# Substitutions in a minibinder against an SCP2 domain-containing protein

The target is an SCP2 domain-containing protein from Bacillaceae.

Target sequence: MLELLRILVDEVNERSHLTPLLHKTISVQLIADEEQAILQIEDGVLRIYEDERNAANVFIMGKKQVMEAIITGNLKLRKAIAAQEVDWQGSLRTALLLESLFRLAIPNYIEKRPKAFK

Starting binder sequence: SPAEAELEKFKDENVLVSYVSERLGKYAKKGRAEEFIDKTAGYFKRNKRVGTRLLAIFIGVDDDAIAEEVTDLFLEVLQ

Predicted complex (target, then binder):
Amino acid sequence: MLELLRILVDEVNERSHLTPLLHKTISVQLIADEEQAILQIEDGVLRIYEDERNAANVFIMGKKQVMEAIITGNLKLRKAIAAQEVDWQGSLRTALLLESLFRLAIPNYIEKRPKAFK
Amino acid sequence: SPAEAELEKFKDENVLVSYVSERLGKYAKKGRAEEFIDKTAGYFKRNKRVGTRLLAIFIGVDDDAIAEEVTDLFLEVLQ
Repeated sequence: MLELLRILVDEVNERSHLTPLLHKTISVQLIADEEQAILQIEDGVLRIYEDERNAANVFIMGKKQVMEAIITGNLKLRKAIAAQEVDWQGSLRTALLLESLFRLAIPNYIEKRPKAFK
Repeated sequence: SPAEAELEKFKDENVLVSYVSERLGKYAKKGRAEEFIDKTAGYFKRNKRVGTRLLAIFIGVDDDAIAEEVTDLFLEVLQ
């Protein structure tokens, strides 16, 4: 999970056309089995933190393979929530926002990954 | 060209919001939201910044059904 989140953060911050989606301050706690991270939107920038010190106002919790499918945009976040494949705490609008970030980053996200098996 | 004329008017965010609100209201009432995408898809693909601004505005709309429908529409167009 953590490697994919670091790649996501770099891709989103490099793409200036995604900046309009980063206008609110949002902290998201992601829990994938034994791994956890905070994904934070603040001041037009996306960041990741591995050491949680502040309360997150949004939570996504589930199995690692499900979380990684969501982060790479291969599974729609709203579909995962509706199918109860993840535990979700947050507004619908935040779910739409996160899903949009995950889905719009996917082409360059795949391109930057090692392609030994593709 | 009609495509260039539409892109020019969307540089103004207020014009953009008014245009989208009117068009989505018409298409949602008729159950033809896909017609809005088909008609404008080329414009938003070529100008992802404009399309992303539309998406950000619609994620903030108070109507959940509109927010979900618009998000799906723009994710299909902007990819």

Every structure and outcome here is a computed view of the interface, not a laboratory measurement.

## Arg49Ala and Glu68Lys

In the starting design, our first baseline, binder Arg49 rests against target His17, and binder Glu68 forms a salt bridge with target Arg78. What happens with Arg49Ala and Glu68Lys?

Prediction: The mutant is predicted to bind far worse, with no reliable placement on the target. Lysine may repel Arg78, though shortening Arg49 could also contribute.

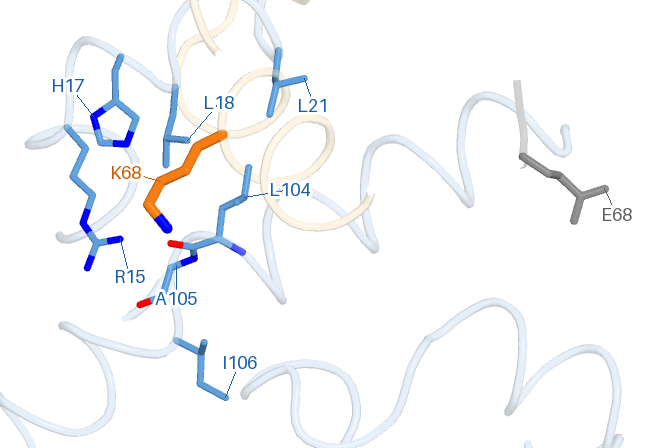
Glu68Lys overlaid on the baseline pose, with the old side chain gray, the new one orange, and target residues including His17, Leu21 and Leu104 blue. In every panel, a dashed line is a polar contact in that particular model; only those that persist from model to model count as bonds in the text.

## Leu55Tyr, Thr71Val and Leu75Val

Binder Leu55 touches target Leu21, and binder Thr71 meets target Leu96. Binder Leu75 lies against target Glu99, Ser100, Arg103 and Leu104. How do Leu55Tyr, Thr71Val and Leu75Val fare?

Prediction: They come out behind. Tyr55 adds a hydrogen bond to Ser100 and Val71 keeps Leu96, but Val75 reaches only Arg103 and Leu104. Binder Ala56 and Ile59 lose packing, suggesting a disturbed fit.

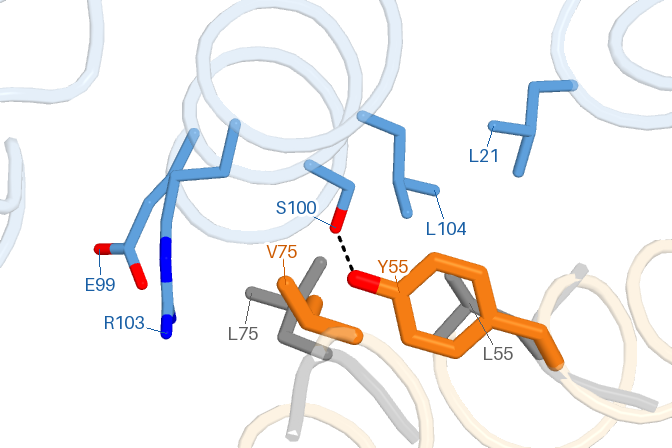
Leu75Val and Leu55Tyr with target Leu21, Ser100, Arg103 and Leu104.

## Arg49Lys, Asp63Asn and Leu75Phe

Binder Arg49 contacts target His17, binder loop residue Asp63 grazes target Arg93, and binder Leu75 sits by target Ser100. What do Arg49Lys, Asp63Asn and Leu75Phe do?

Prediction: They are expected to reduce affinity sharply. No dependable pose emerges, so contacts cannot identify the cause.

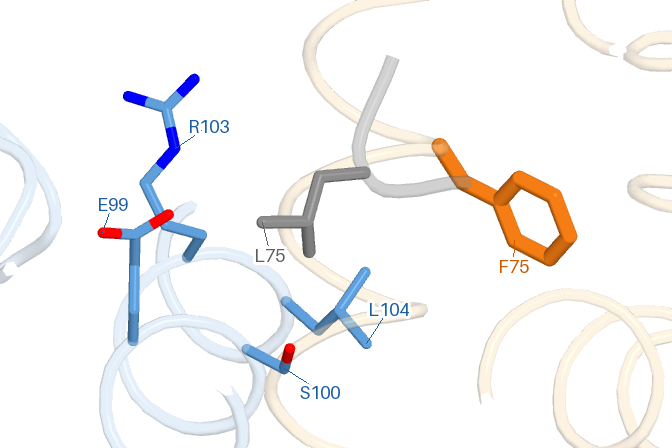
Leu75Phe overlaid on the baseline pose, with target Glu99, Ser100, Arg103 and Leu104.

## Ile59Tyr and Gln79Trp

Binder Ile59 presses against target Leu96 while its backbone hydrogen-bonds to target Arg93. The binder's terminal Gln79 only brushes target Arg103. What follows from Ile59Tyr and Gln79Trp?

Prediction: The pair scores far below the baseline and cannot be placed with confidence. Tyrosine may be too bulky for position 59, although its effect is not isolated.

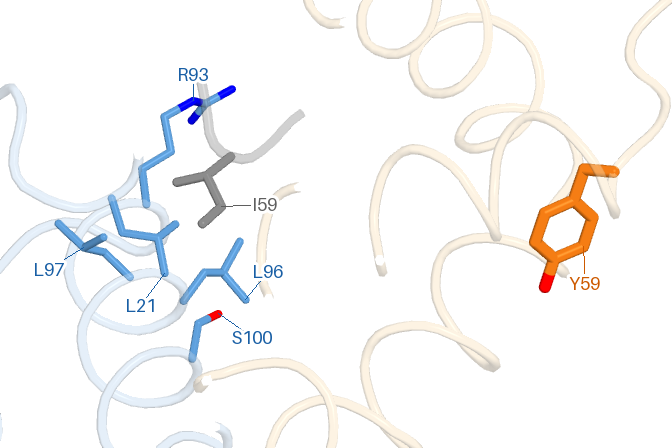
Ile59Tyr overlaid on the baseline pose, with target Arg93, Leu96 and Leu97.

## Val61Asp and Thr71Trp

In the binder's loop, Val61 bonds to target Arg93 through its backbone. In the following helix, Thr71 touches target Leu96. Where do Val61Asp and Thr71Trp lead?

Prediction: The mutant is predicted to bind worse. Trp71 reaches target Arg78 as well as Leu96, but binder positions 61 and 62 lose their backbone bonds to Arg93. The extra packing apparently fails to compensate.

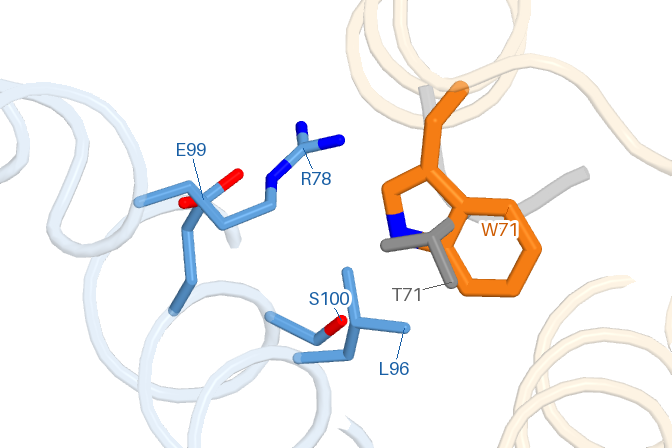
Thr71Trp with target Arg78, Leu96, Glu99 and Ser100.

## Thr52Gln, Leu55His and Val61Asp

Binder Thr52 nestles among target His17, Leu18, Pro20 and Leu21, hydrogen-bonding to the His17 backbone. Binder Leu55 and Val61 engage target Leu21 and Arg93, respectively. What about Thr52Gln, Leu55His and Val61Asp?

Prediction: This combination falls far behind, with no convincing pose. Added polarity may suit the target's leucine-rich patch poorly.

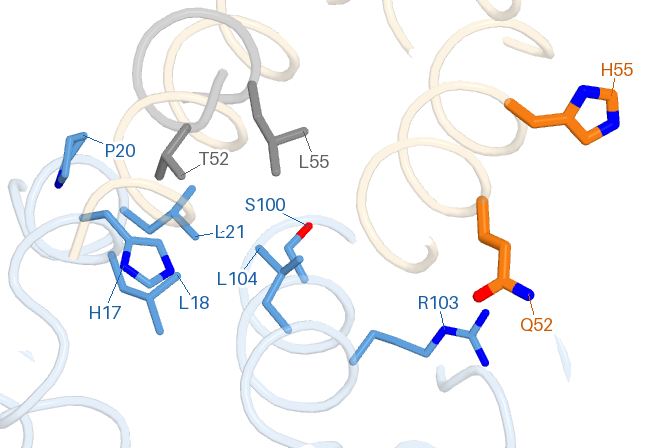
Thr52Gln and Leu55His overlaid on the baseline pose, with target His17, Leu18, Pro20 and Leu21.

## Leu55Phe and Asp63Trp

Binder Leu55 leans on target Leu21, whereas binder Asp63 hardly reaches target Arg93. How do the aromatic substitutions Leu55Phe and Asp63Trp compare?

Prediction: They are predicted to impair binding greatly. Phe55 trades Leu21 for target Ser100, and Trp63 finds no lasting partner. Binder Asp62 and Asp64 lose their bonds to Arg93, so the added bulk may displace the loop.

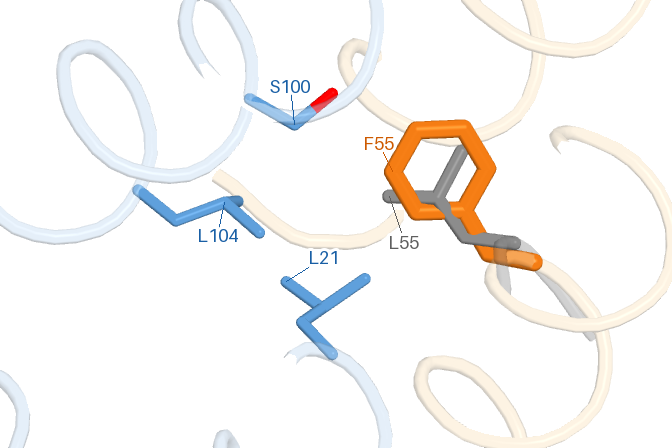
Leu55Phe with target Leu21, Ser100 and Leu104.

## Leu55Asp and Glu68Asp

Binder Leu55 makes a nonpolar contact with target Leu21, and binder Glu68 pairs with target Arg78. What is the effect of Leu55Asp and Glu68Asp?

Prediction: The mutant scores far below the baseline, and its placement is uncertain. A charge beside Leu21 is probably costly, and the shorter Asp68 may struggle to reach Arg78.

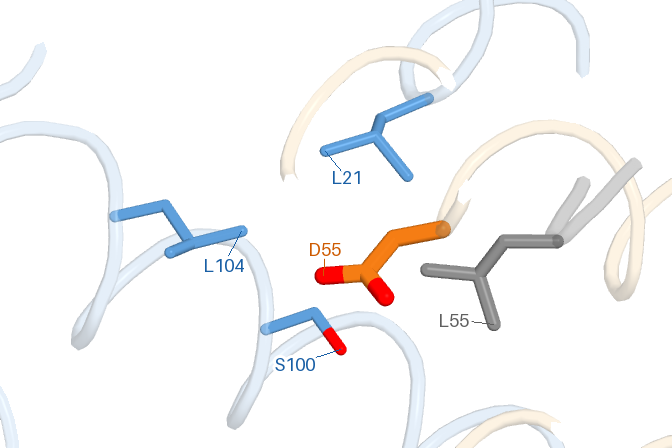
Leu55Asp with target Leu21, Ser100 and Leu104.

## Leu55Arg and Ile59Tyr

Binder Leu55 and Ile59, a helical turn apart, cover target Leu21 and Leu96. What happens with Leu55Arg and Ile59Tyr?

Prediction: Affinity is expected to drop steeply. No trustworthy complex appears, plausibly because these target leucines prefer compact, nonpolar neighbors.

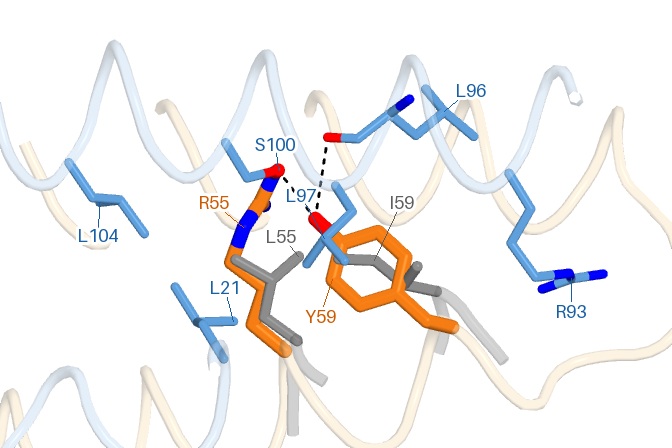
Ile59Tyr and Leu55Arg with target Leu21, Arg93, Leu96 and Leu104.

## Asp64Gln, Leu75Ser and Gln79Trp

Binder Asp64 touches target Leu92 and forms a salt bridge with target Arg93. Binder Leu75 sits against the target helix around Ser100, and binder Gln79 skims target Arg103. How do Asp64Gln, Leu75Ser and Gln79Trp fare?

Prediction: The mutant is predicted to bind far better and becomes the baseline. Gln64 keeps Leu92 without the salt bridge, Ser75 makes only faint contact, and Trp79 meets target Pro107. These contacts do not readily explain so large a gain.

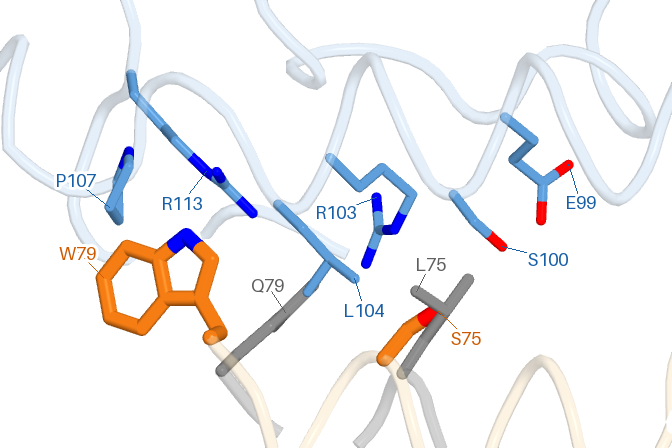
Leu75Ser and Gln79Trp with target Ser100, Arg103, Leu104 and Pro107.

## Thr52Tyr, Glu68Trp and Glu76Trp

In this baseline, binder Thr52 bonds to the backbone of target His17. Binder Glu68 and Glu76 form salt bridges with target Arg78 and Arg103, respectively. What do Thr52Tyr, Glu68Trp and Glu76Trp bring?

Prediction: They come out far behind. Tyr52 reaches target Leu104, Trp68 stays against Arg78, and Trp76 finds target Pro114. However, the salt bridges and the His17 hydrogen bond disappear, which likely outweighs the new packing.

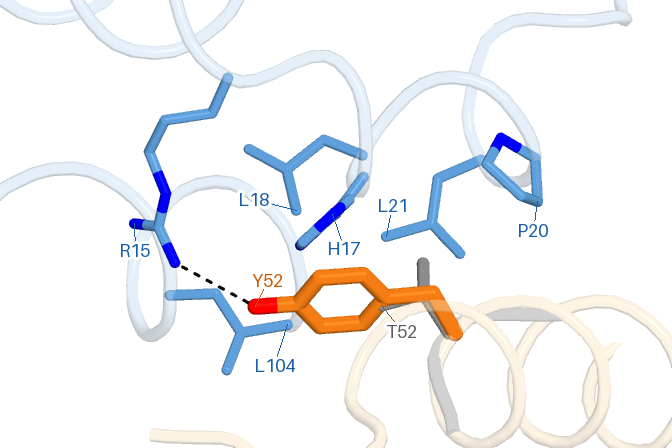
Thr52Tyr with target His17, Leu18, Pro20 and Leu104.

## Leu55Ile, Glu68Thr and Glu76Val

Binder Leu55 adjoins target Leu21, while binder Glu68 and Glu76 offset the charges of target Arg78 and Arg103. Where do Leu55Ile, Glu68Thr and Glu76Val land?

Prediction: They score far below the baseline, without a credible pose. Removing the acidic partners of both arginines is a plausible cause, though isoleucine's different branching may matter too.

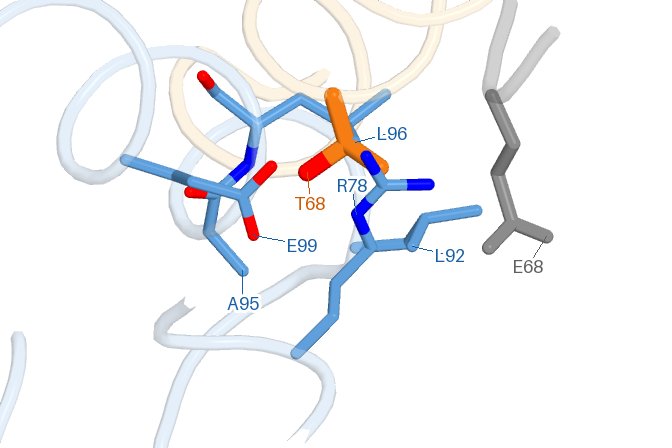
Glu68Thr overlaid on the baseline pose, with target Arg78, Leu92 and Leu96.

## Ser75Leu and Trp79Gln

Binder Ser75 scarcely contacts target Ser100, Arg103 and Leu104, and binder Trp79 rests on target Pro107. What happens when Ser75Leu and Trp79Gln restore the starting residues?

Prediction: The pair is predicted to improve binding and is carried forward. Leu75 packs against Ser100, Arg103 and Leu104, probably filling space that serine leaves open, and Gln79 hydrogen-bonds to Arg103. The new baseline differs from the start only by Asp64Gln, which points to that substitution as the source of the earlier gain.

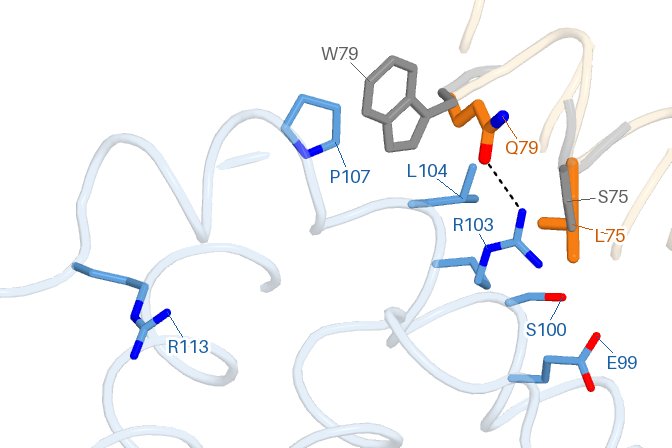
Trp79Gln and Ser75Leu with target Ser100, Arg103, Leu104 and Pro107.

## Arg49Asn and Gln64Asp

Binder Arg49 touches target His17, and binder Gln64 touches target Leu92. How do Arg49Asn and the reversion Gln64Asp compare?

Prediction: The mutant scores about level with the baseline, which stays. Asn49 keeps His17, Asp64 regains its salt bridge to target Arg93, and binder Asp62 loses its backbone bond there. Gln64 is therefore not indispensable. Asn49 may offset its removal, or the predictions may vary in ways the contacts do not explain.

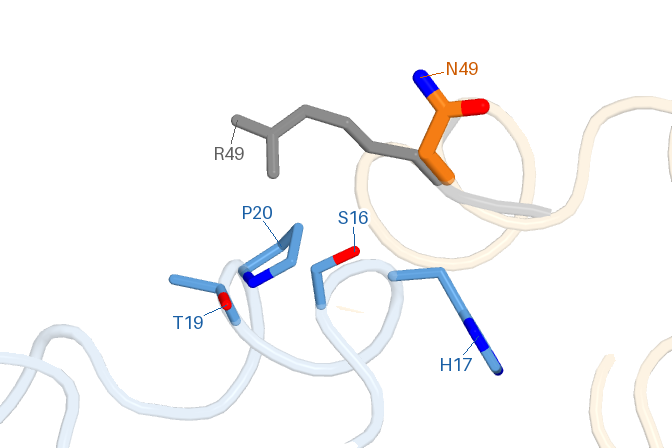
Arg49Asn with target Ser16, His17, Thr19 and Pro20.

## Lys48Met, Gly60Leu and Leu78Gln

Binder Lys48 and Leu78 meet target His17 and Leu104, respectively. Gly60, ending a binder helix, grazes target Arg93. What follows from Lys48Met, Gly60Leu and Leu78Gln?

Prediction: The mutant is predicted to bind much worse. Met48 and Gln78 keep their partners and Leu60 reaches target Lys24, so the contacts offer little explanation. Possibly the helix end needs glycine's flexibility.

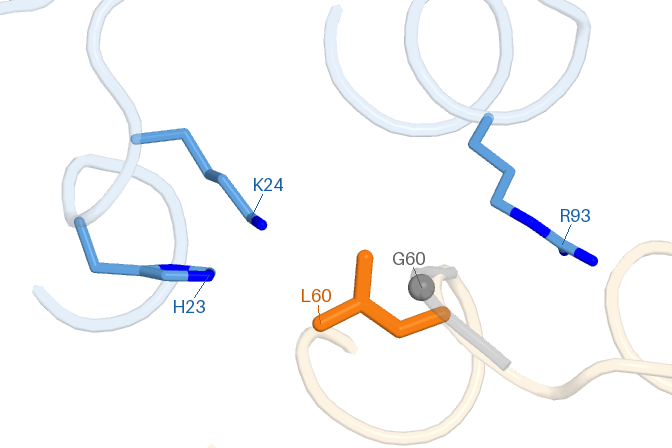
Gly60Leu with target His23, Lys24 and Arg93.

## Arg49Ala, Ile59Lys and Asp62Ser

Binder Arg49 lies beside target His17. Binder Ile59 and Asp62 hold target Arg93 through their backbones, with Ile59 also covering target Leu96. What about Arg49Ala, Ile59Lys and Asp62Ser?

Prediction: These substitutions are expected to reduce affinity greatly. Ala49 retains His17 and Lys59 touches target Leu96 and Leu97, but neither Lys59 nor Ser62 bonds to Arg93. Lysine's positive charge may push that arginine away.

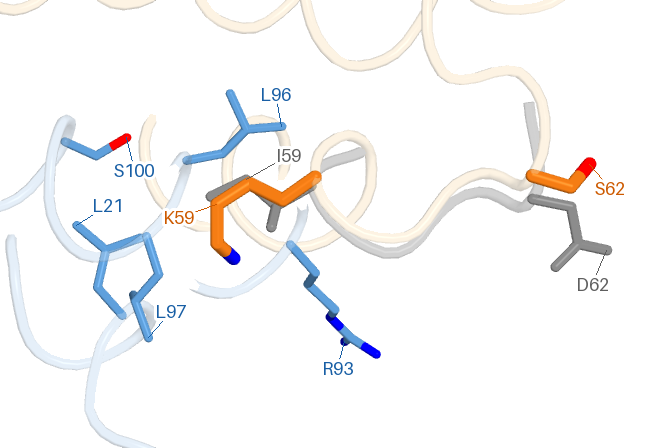
Ile59Lys and Asp62Ser with target Arg93, Leu96 and Leu97.

## Lys48Tyr and Ala67Trp

Binder Lys48 contacts target His17, while binder Ala67 only just reaches target Arg93 and Leu96. What do Lys48Tyr and Ala67Trp do?

Prediction: The mutant comes out far behind. Tyr48 keeps His17, and Trp67 spreads over target Leu92, Arg93 and Leu96. Yet binder Thr52 loses target Leu18 and Leu21, and binder Asp62 loses its Arg93 bond, suggesting that the larger rings pry the interface apart.

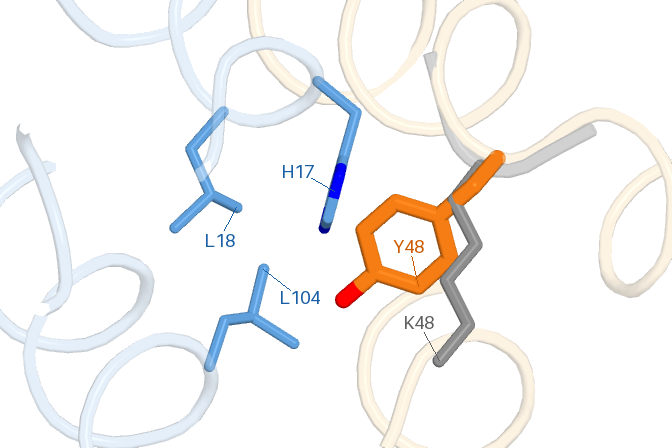
Lys48Tyr with target His17, Leu18 and Leu104.

## Arg53Lys and Leu75Phe

Binder Arg53 rests on target Pro20, and binder Leu75 on target Ser100, Arg103 and Leu104. How do Arg53Lys and Leu75Phe fare?

Prediction: They score below the baseline. Lys53 keeps Pro20, but Phe75 exchanges Leu104 for target Glu99. Binder Gln79 loses its hydrogen bond, and the loop's bonds to target Arg93 rearrange. The ring probably fits less neatly than leucine.

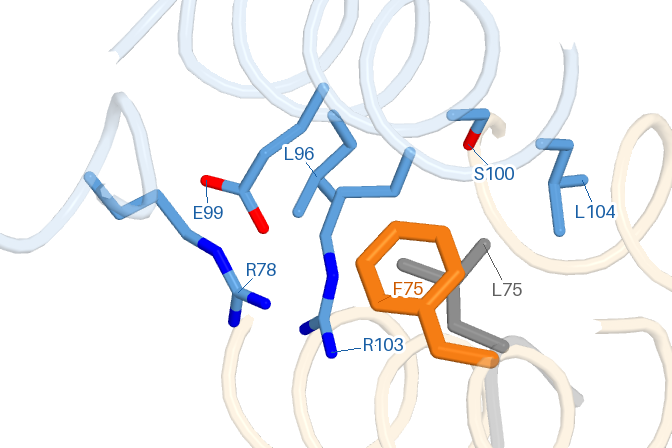
Leu75Phe with target Glu99, Ser100, Arg103 and Leu104.

## The resulting design: Asp64Gln

The best design overall carries only Asp64Gln. It is predicted to bind far better than the start, with a confidently modelled interface.

Final binder sequence: SPAEAELEKFKDENVLVSYVSERLGKYAKKGRAEEFIDKTAGYFKRNKRVGTRLLAIFIGVDDQAIAEEVTDLFLEVLQ

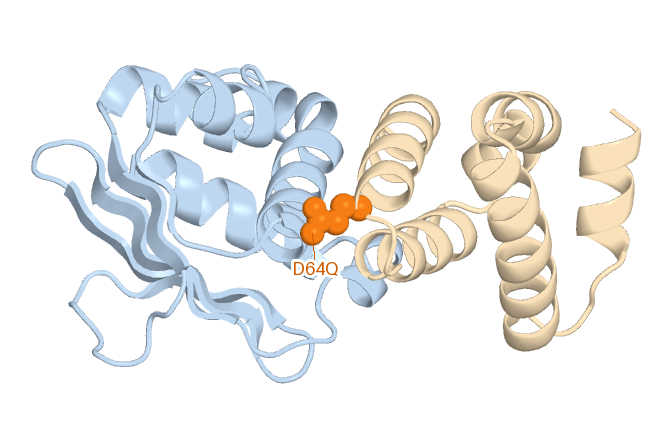
The final complex, with the target pale blue, the binder pale orange and the Asp64Gln side chain as orange spheres.

## What this target wants from a binder

The predictions favor compact side chains on two binder helices. On one, Thr52 bonds to the backbone of target His17, while nonpolar Leu55, Ala56 and Ile59 cover target Leu21, Pro20 and Leu96. On the other, Thr71 meets target Leu96, and Leu75 and Leu78 meet target Leu104.

Around this core, they favor acidic binder residues at 68 and 72 facing target Arg78, and a backbone at binder positions 59, 61 and 62 that can hold target Arg93. Neutral glutamine at binder position 64 is preferred in the starting sequence, although aspartate does about as well alongside Asn49.

The predictions disfavor mutants with charges at binder positions 55 or 59, replacements of Glu68, or aromatic rings crowded into the core, even where those rings add contacts. Because these substitutions come in groups, the blame on any single position remains an inference.